# Reading a nanobody interface on a histone acetyltransferase

The target is a Streptosporangiaceae histone acetyltransferase, or possibly one domain of it: MNDLVSPQIRRGWLDDAAAVRGVFLAATADMPYLRDTEPDAGTPEWISGFLACGYSHELWVTELRGQIVAFATLSIDQLGHLFVTPGFQRQGIGTDLIVHAQRARPEGLRLHTFQRNAGACRFYERHGFTVSELDDEPGEPDVTYSWRDQPPAQ

The starting binder is a nanobody: EVQLVESGGGLVQPGGSLRLSCAASGVTYRILGMGWFRQAPGKGREFVATHAFDYGDDRTNYADSVKGRFTISRDNAGNSVYLQMNSLRAEDTAVYYCLFFVELSSRHNLYGAYWGQGTQVTVSS

Computed backbone of the complex, before any changes:
């Protein structure tokens, strides 16, 4: 960074839990399957456990002017979450996070998203992810995307 | 159904000791970590200690306010976590909650956090 205040990506820690929960709630507010913010599988309370327990999975945050505006989670081979606060979308923040994840996992990275989330599907395809599996089971169909750092096919 | 039950709380004088236990039943998910938080009246829930697992590595972490006085431990066979609290002070007075952090789905990166109902610790002369 040479000139201006710009978003910065850093490792998230337990002191970030309240801010990360805020991003999660704001980004998922209009997702019917994730609207319930109380203590079940979709609640933000998992974030405190994730940050507190030191599991080998990573949580990365994007900071802008001292405010956390986005986060992503990485396992050994999966991008588990990528969320950007709605007021900060379409400003390259998601791109910076996905590029960070790809740099951290050059051997391969997988993710799951819902098929109906066309915006997410286009976003990942634009960043070199390709469909590796479709899951059309009853409920909300999902899709698996895969990526790895290789030269273009010969 | 997952149920977490804390025990071992009570009234103790300053400088005394207590051992908290938390027993989980109905846990069918892979446990990624266990821990203790506490809540004094009128305050938010505060981190105390965790015991986290990392593919064969175990790690413990403590709040600065309890380091050297509190020790977290676990019994994997019984799905139990313990907190040995020594040299207790009035400021340790709180409801103590255990936490189990679990992996609900590896495929979909779904995580869960289960909390006990809490056990009261009161440090008073």
């Amino acid at each position: 960074m040479n000139d201006l205040v710009s978003p910065q990506i850093r490792r998230g820690w337990l002191d970030d839990a309240a801010a990360v929960r805020g991003v999660f709630l704001a980004a998922t507010a209009d997702m019917p399957y994730l609207r319930d913010t109380e203590p079940d599988a979709g609640t933000p309370e998992w974030i405190s456990g994730f940050l507190a327990c030191g599991y080998s999975h990573e949580l990365w945050v994007t900071e802008l002017r001292g405010q956390i505006v986005a986060f992503a989670t990485l396992s050994i081979d999966q991008l588990g979450h990528l969320f950007v606060t709605p007021g900060f979308q379409r400003q390259g923040i998601g791109t910076d996070l996905i590029v960070h994840a790809q740099r951290a996992r050059p051997e391969g990275l997988r993710l799951h998203t819902f098929q109906r989330n066309a915006g997410a599907c286009r976003f990942y395809e634009r960043h070199g992810f390709t469909v590796s599996e479709l899951d059309d089971e009853p409920g909300e169909p999902d899709v698996t995307y895969s990526w790895r750092d290789q030269p273009p096919a010969q | 159904e997952v149920q977490l039950v804390e025990s071992g709380g009570g009234l103790v004088q300053p400088g005394g000791s207590l051992r908290l236990s938390c027993a989980a039943s109905g846990v069918t998910y892979r446990i990624l970590g266990m821990g203790w938080f506490r809540q004094a009246p009128g305050k938010g829930r505060e981190f105390v200690a965790t015991h986290a697992f990392d593919y064969g590595d175990d790690r413990t972490n403590y709040a600065d306010s309890v380091k050297g006085r509190f020790t977290i431990s676990r019994d994997n066979a019984g799905n139990s976590v313990y907190l040995q609290m020594n040299s207790l002070r009035a400021e340790d007075t709180a409801v103590y909650y255990c936490l189990f952090f679990v992996e609900l789905s590896s495929r979909h990166n779904l995580y869960g956090a289960y909390w006990g109902q809490g056990t009261q610790v009161t440090v008073s002369s």

The target's site includes a helical surface around Trp46, Gly49, Phe50 and Cys53, a loop from Gly54 to His57, and strands bearing His81, His112, Glu133, Asp135 and Asp142. The nanobody meets it with CDR2, CDR3 and some framework residues, numbered sequentially along its chain. Every structure and outcome here is computed, and none has been checked by experiment.

## 1. Positions 32, 108 and 109

In CDR3, His108 hydrogen-bonds to the target's Asp142, and Asn109 engages its Gln78, Gly80 and His81. Leu32 in CDR1 has no stable contact. Would Leu32 to Phe, His108 to Tyr and Asn109 to Glu hurt binding?

Yes, they are predicted to hurt badly. No reliable pose emerges, perhaps because glutamate's side chain cannot donate hydrogen bonds and tyrosine outgrows histidine's place. The starting design remains the running best.

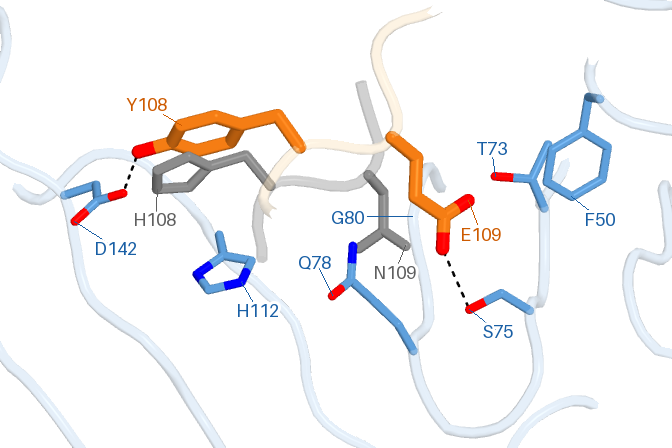
Asn109 to Glu and His108 to Tyr near the target's Gln78, Gly80 and Asp142, with old side chains gray, new ones orange and target residues blue. Dashes in these pictures mark polar contacts in a single prediction; the text follows the consensus of the predictions, so the two can differ.

## 2. Positions 32 and 107

CDR3's Arg107 forms salt bridges with the target's Glu133 and Asp142 and contacts its His112 and Thr144. How would you describe the impact of Arg107 to His, with Leu32 to Ile?

Strongly negative, the prediction says. Ile32 stays off the interface. His107 keeps a backbone hydrogen bond to His112 and rests against Asp142, but the salt bridges vanish. Histidine is probably too short and too seldom charged for this acidic patch.

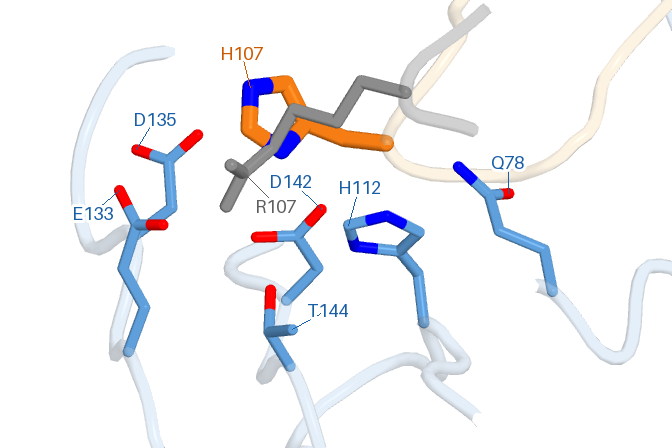
Arg107 to His beside the target's His112, Glu133 and Asp142.

## 3. Positions 52 and 111

The binder's Ala52, in CDR2, rests on the target's Cys53. CDR3's Tyr111 lies against the target's Trp46, Phe50 and His81 and hydrogen-bonds to its His57. Should we expect Ala52 to Gln and Tyr111 to Ala to leave binding intact?

No, predicted binding becomes far worse, with no dependable pose. Removing the ring plausibly empties an aromatic pocket, while glutamine may crowd Cys53.

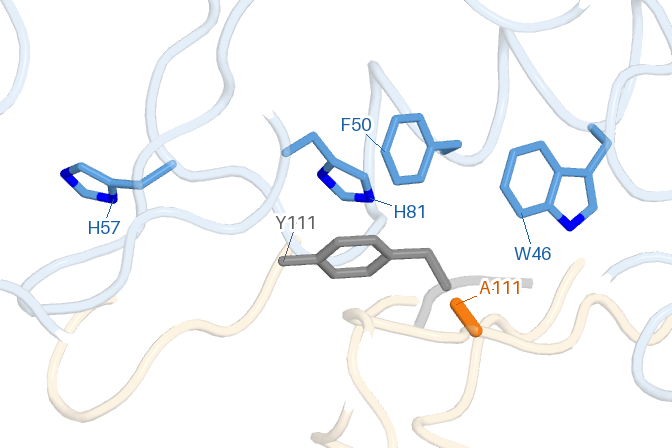
Tyr111 to Ala among the target's Trp46, Phe50, His57 and His81.

## 4. Positions 52 and 107

Would a variant with Ala52 to Val, next to the target's Cys53, and Arg107 to Gln, at its acidic patch, bind less well than the running best?

Yes, it is predicted to bind much less well, and its placement is uncertain. Neutral glutamine cannot form salt bridges, and branched valine may be too bulky. Either could be responsible.

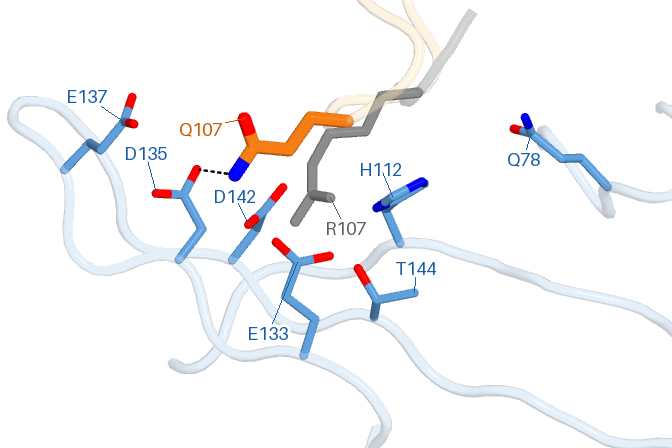
Arg107 to Gln near the target's Glu133, Asp135 and Asp142.

## 5. Positions 30, 101 and 106

In CDR3, Phe101 covers the target's Gly49, Phe50 and Cys53, and Ser106 grazes its Gln78. CDR1's Arg30 has no lasting contact. Would Arg30 to Lys, Phe101 to Leu and Ser106 to Gly weaken binding?

Yes, severely, according to the prediction, which yields no trustworthy pose. A flat ring may suit the surface over Gly49 better than leucine does, and glycine could loosen the loop.

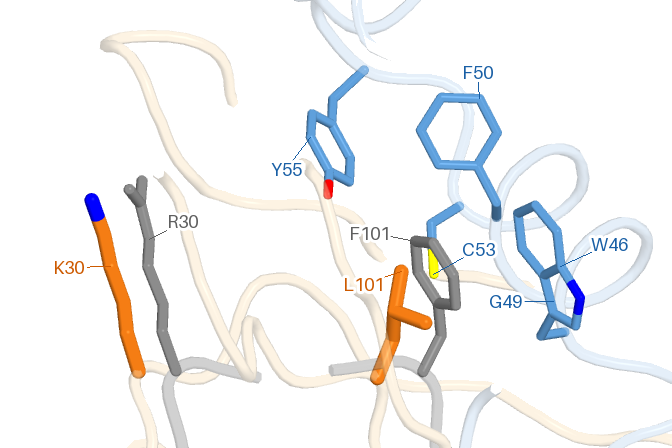
Phe101 to Leu and Arg30 to Lys, with the target's Gly49, Phe50 and Cys53.

## 6. Positions 32 and 111

Leu32 makes no regular target contact, while Tyr111 occupies the aromatic pocket. What is the impact of Leu32 to Pro with Tyr111 to Ile?

Very negative, in the computed result. Ile111 only skims the target's helix, and the pose shifts: the binder's Leu104 reaches the target's Trp46, while its Asp54 loses a hydrogen bond to the target's Ser56. Greasiness alone seems not to replace the ring, though Pro32, still out of contact, could also distort CDR1.

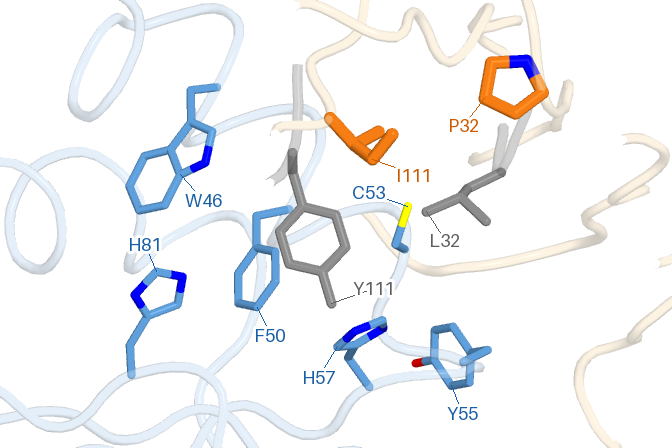
Tyr111 to Ile and Leu32 to Pro, with the target's Trp46, Phe50 and His81.

## 7. Positions 111 and 112

Next to Tyr111 in its pocket, the binder's Gly112 brushes the target's Trp46. Do Tyr111 to Thr and Gly112 to Asp preserve binding or change it?

They change predicted binding greatly for the worse, leaving no convincing pose. Threonine probably underfills the pocket, and aspartate may bring an unwelcome charge to Trp46.

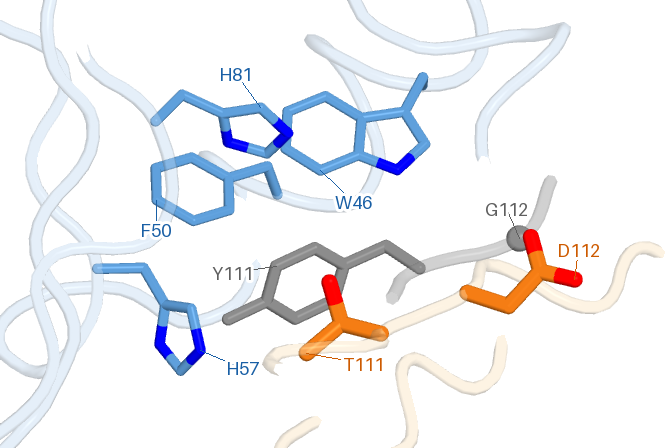
Tyr111 to Thr and Gly112 to Asp near the target's Trp46 and Phe50.

## 8. Positions 57, 112 and 113

CDR2's Asp57 has no consistent contact. In CDR3, Gly112 grazes the target's Trp46, and Ala113 its Glu45 and Trp46. With Asp57 to Ser, Gly112 to Ala and Ala113 to Ser, would the variant bind less well than the running best?

No, it is predicted to bind better and becomes the running best. Ser113 hydrogen-bonds to the target's backbone at Glu45 and Gly49, while Ala112 and Ser57 only brush the target's Trp46 and Tyr55, respectively. The new hydroxyl is the likeliest explanation, although the mutations are not tested separately.

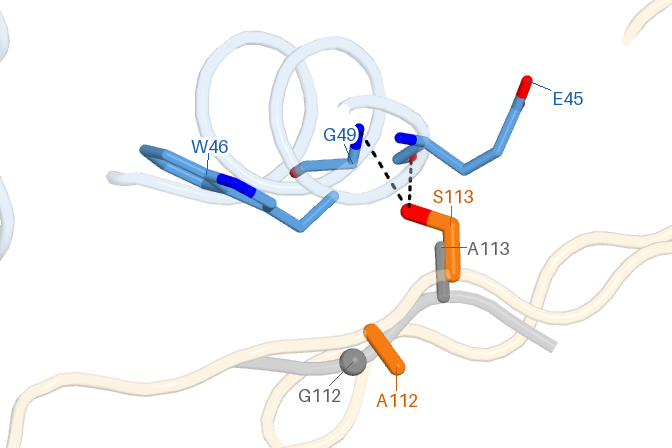
Ala113 to Ser and Gly112 to Ala beside the target's Glu45, Trp46 and Gly49.

## 9. Positions 52 and 111

The binder's Ala52 now lies against the target's Cys53 and Tyr55, and Tyr111 against its Trp46, Phe50 and His81. Would Ala52 to Gly and Tyr111 to Phe hurt binding?

No, they are predicted to help, and both carry forward. Phe111 keeps the ring's packing, so the hydroxyl appears dispensable. Gly52 makes only light contact, but the binder's Thr50 and Asp54 gain hydrogen bonds to the target's Tyr55. Losing a methyl group may let CDR2 settle closer.

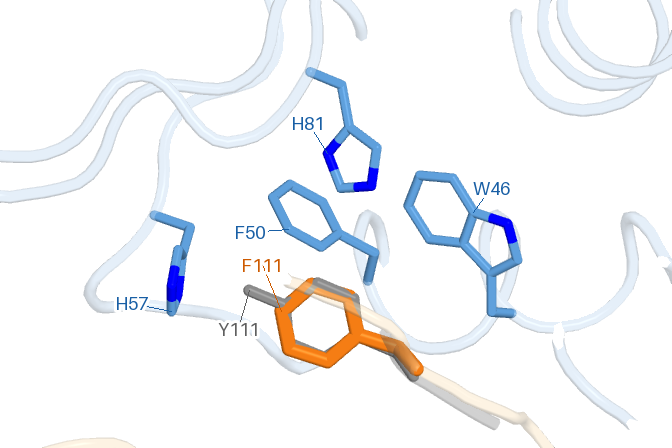
Tyr111 to Phe among the target's Trp46, Phe50, His57 and His81.

## 10. Positions 54 and 114

CDR2's Asp54 hydrogen-bonds along the target's loop from Tyr55 to His57, and CDR3's Tyr114 to the target's Asp40. How would you rate Asp54 to Glu with Tyr114 to Ile?

As strongly negative for predicted binding. Glu54 still bonds along the loop but no longer lies against the target's Gly54, and Ile114 loses contact. The missing Asp40 bond may be the cost, or glutamate's extra length may fit awkwardly.

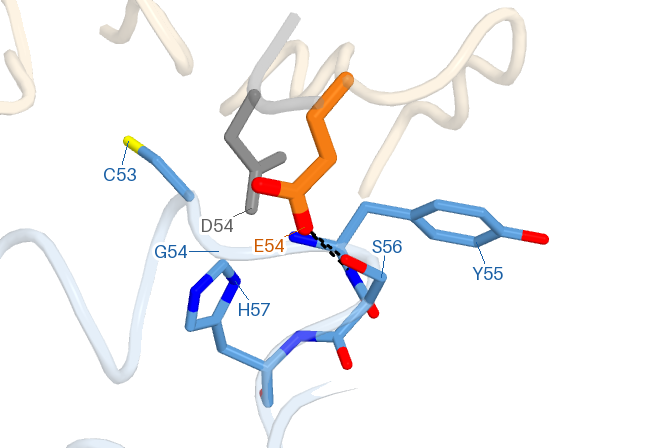
Asp54 to Glu along the target's Gly54, Tyr55, Ser56 and His57.

## 11. Positions 52 and 101

Gly52 lightly touches the target's Cys53 and Tyr55, and Phe101 covers its Gly49, Phe50 and Cys53. Should Gly52 to Ser and Phe101 to Leu leave binding intact?

No, a large loss is predicted. Leu101 retains the same partners, and Ser52 bonds to the backbone of the target's Cys53 and Tyr55. However, the binder's Thr50 and Asp54 lose their bonds to that tyrosine. Serine may displace its neighbours, or leucine may pack less snugly; the contacts do not settle it.

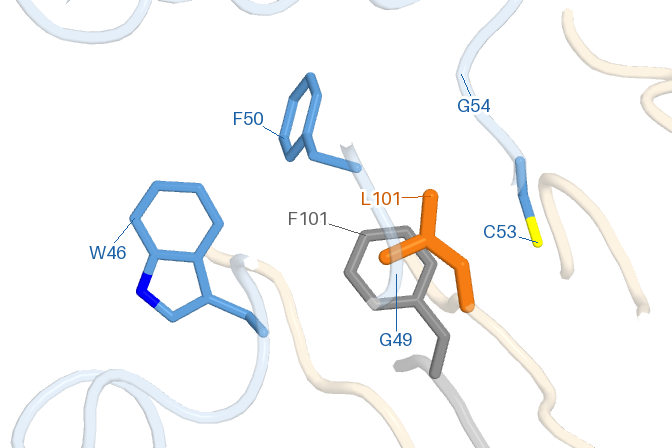
Phe101 to Leu over the target's Gly49, Phe50 and Cys53.

## 12. Positions 54, 101 and 111

Asp54 holds the target's loop, Phe101 its helix and Phe111 its aromatic pocket. Would a variant with Asp54 to Lys, Phe101 to Trp and Phe111 to Leu bind less well than the running best?

Yes, far less well by prediction, with no credible pose. Lysine's side chain cannot accept aspartate's hydrogen bonds, tryptophan may be oversized, and leucine lacks a ring. Any of these might suffice.

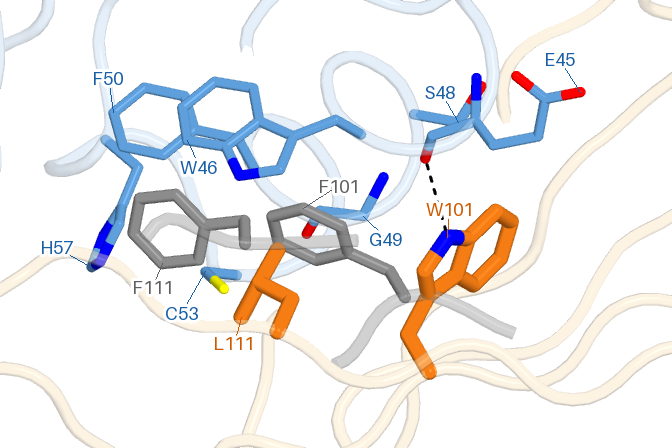
Phe101 to Trp and Phe111 to Leu near the target's Trp46, Gly49 and Phe50.

## 13. Positions 50 and 105

CDR2's Thr50 hydrogen-bonds to the target's Ala52 backbone and Tyr55, and rests on its Ala52 and Cys53. CDR3's Ser105 has no stable contact. Would Thr50 to Ser and Ser105 to His harm binding?

No, they are expected to improve it, giving a new running best. Ser50 keeps the hydrogen bonds but leaves Cys53, and His105 stays out of contact. The binder's Phe47 gains packing on the target's Ala52, and Leu110 on its Thr37, while Phe37 leaves its Leu14. The smaller serine may permit this resettling, though the contacts give no clear cause.

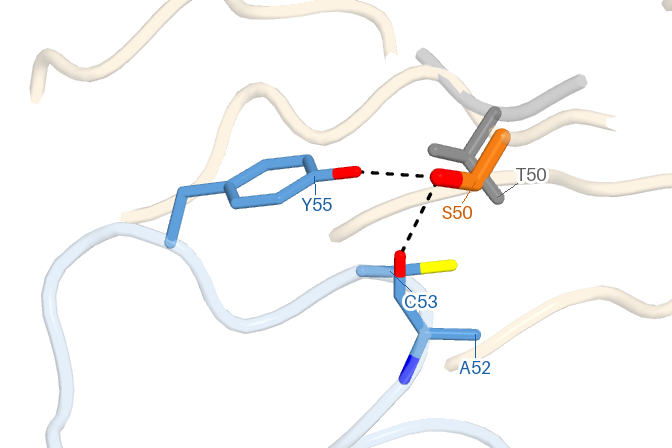
Thr50 to Ser beside the target's Ala52, Cys53 and Tyr55.

## 14. Positions 52, 55 and 113

Gly52 grazes the target's Cys53 and Tyr55, the binder's own Tyr55 lies on the target's Ser56 and His57, and Ser113 bonds to the helix backbone. What is the impact of Gly52 to Ile, Tyr55 to His and Ser113 to Thr?

Sharply negative, as modelled. Thr113 keeps its bonds, but His55 loses contact. Ile52 presses on the target's Cys53 and Tyr55, and Ser50 and Asp54 lose their bonds to that tyrosine. Bulk at position 52 may again be prying CDR2 away.

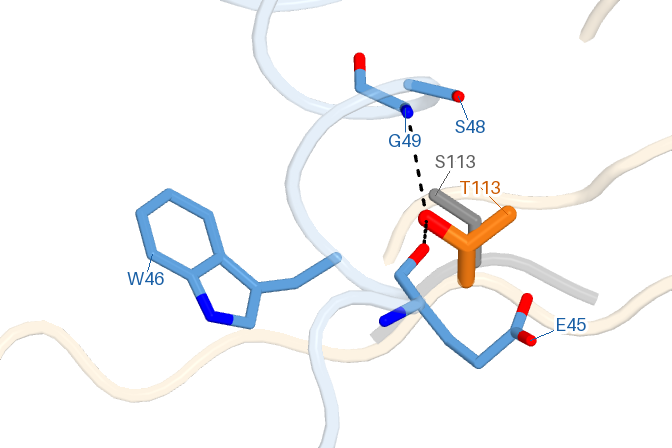
Ser113 to Thr beside the target's Glu45, Trp46 and Gly49.

## 15. Positions 55, 107 and 114

The binder's Tyr55 rests on the target's Ser56 and His57, Arg107 pairs with its Glu133, Asp135 and Asp142, and Tyr114 bonds to its Asp40. Will Tyr55 to Lys, Arg107 to Tyr and Tyr114 to Arg leave binding intact?

No, predicted binding falls steeply, and the pose moves. Tyr107 lands on the target's Leu34 and Phe114, while Lys55 and Arg114 merely brush its Ile76 and Thr37. Losing the salt bridges plausibly unmoors CDR3, though the other mutations also give up contacts.

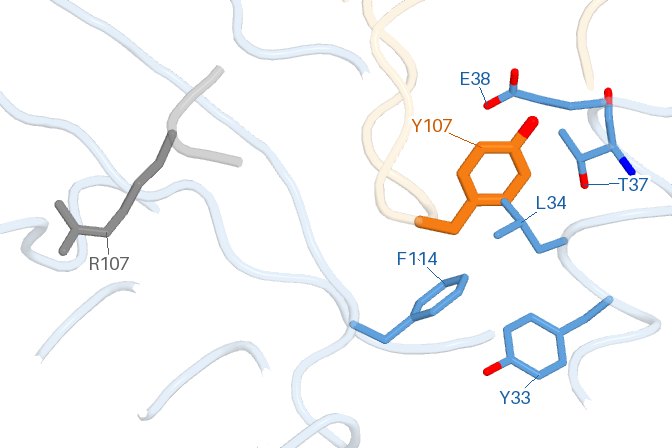
Arg107 to Tyr near the target's Leu34 and Phe114, with the old binder laid onto the new pose.

## 16. Positions 50 and 113

Ser50 hydrogen-bonds to the target's Ala52 backbone and Tyr55, and Ser113 to its backbone at Glu45 and Gly49. Would Ser50 to Gln and Ser113 to Asp make the variant bind less well than the running best?

Yes, much less well, the prediction indicates. Gln50 keeps the Tyr55 bond but loses the backbone one. Asp113 loses its bond to Glu45 and puts a negative charge beside that glutamate. Repulsion and the lost bonds probably both contribute.

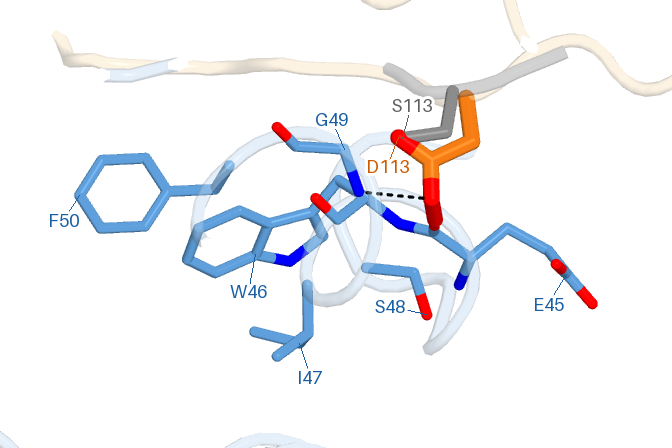
Ser113 to Asp near the target's Glu45, Trp46 and Gly49.

## What this target wants

The best design overall comes from variant 13: EVQLVESGGGLVQPGGSLRLSCAASGVTYRILGMGWFRQAPGKGREFVASHGFDYGSDRTNYADSVKGRFTISRDNAGNSVYLQMNSLRAEDTAVYYCLFFVELHSRHNLFASYWGQGTQVTVSS

It carries Thr50 to Ser, Ala52 to Gly, Asp57 to Ser, Ser105 to His, Tyr111 to Phe, Gly112 to Ala and Ala113 to Ser. Its predicted binding is far better than the starting design's, with a confidently modelled interface.

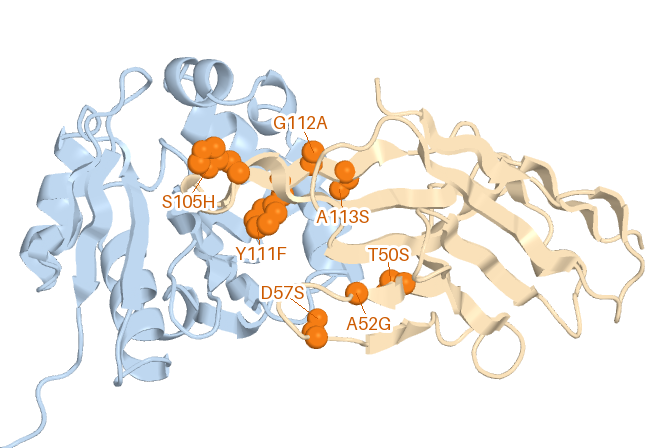
The final complex, with the target pale blue, the binder pale orange and side chains that differ from the start as orange spheres.

Every variant combines mutations, so individual preferences are inferences. In CDR3, the predictions favor arginine at 107 for the target's acidic patch, phenylalanine at 101 over its helix, and an aromatic ring at 111 against its Trp46, Phe50 and His81. They also favor a small hydroxyl at 113 and keeping the hydrogen-bonding His108, Asn109 and Tyr114.

In CDR2, they favor serine at 50 and glycine at 52, apparently leaving room for the binder's Asp54 and Tyr55 to hold the target's loop. Framework Phe37 and Phe47 add packing on the target's Ala52.

The predictions argue against bulk at binder positions 50 and 52, losing the charge at 107, removing the ring at 101 or 111, and placing an acid beside the target's Glu45.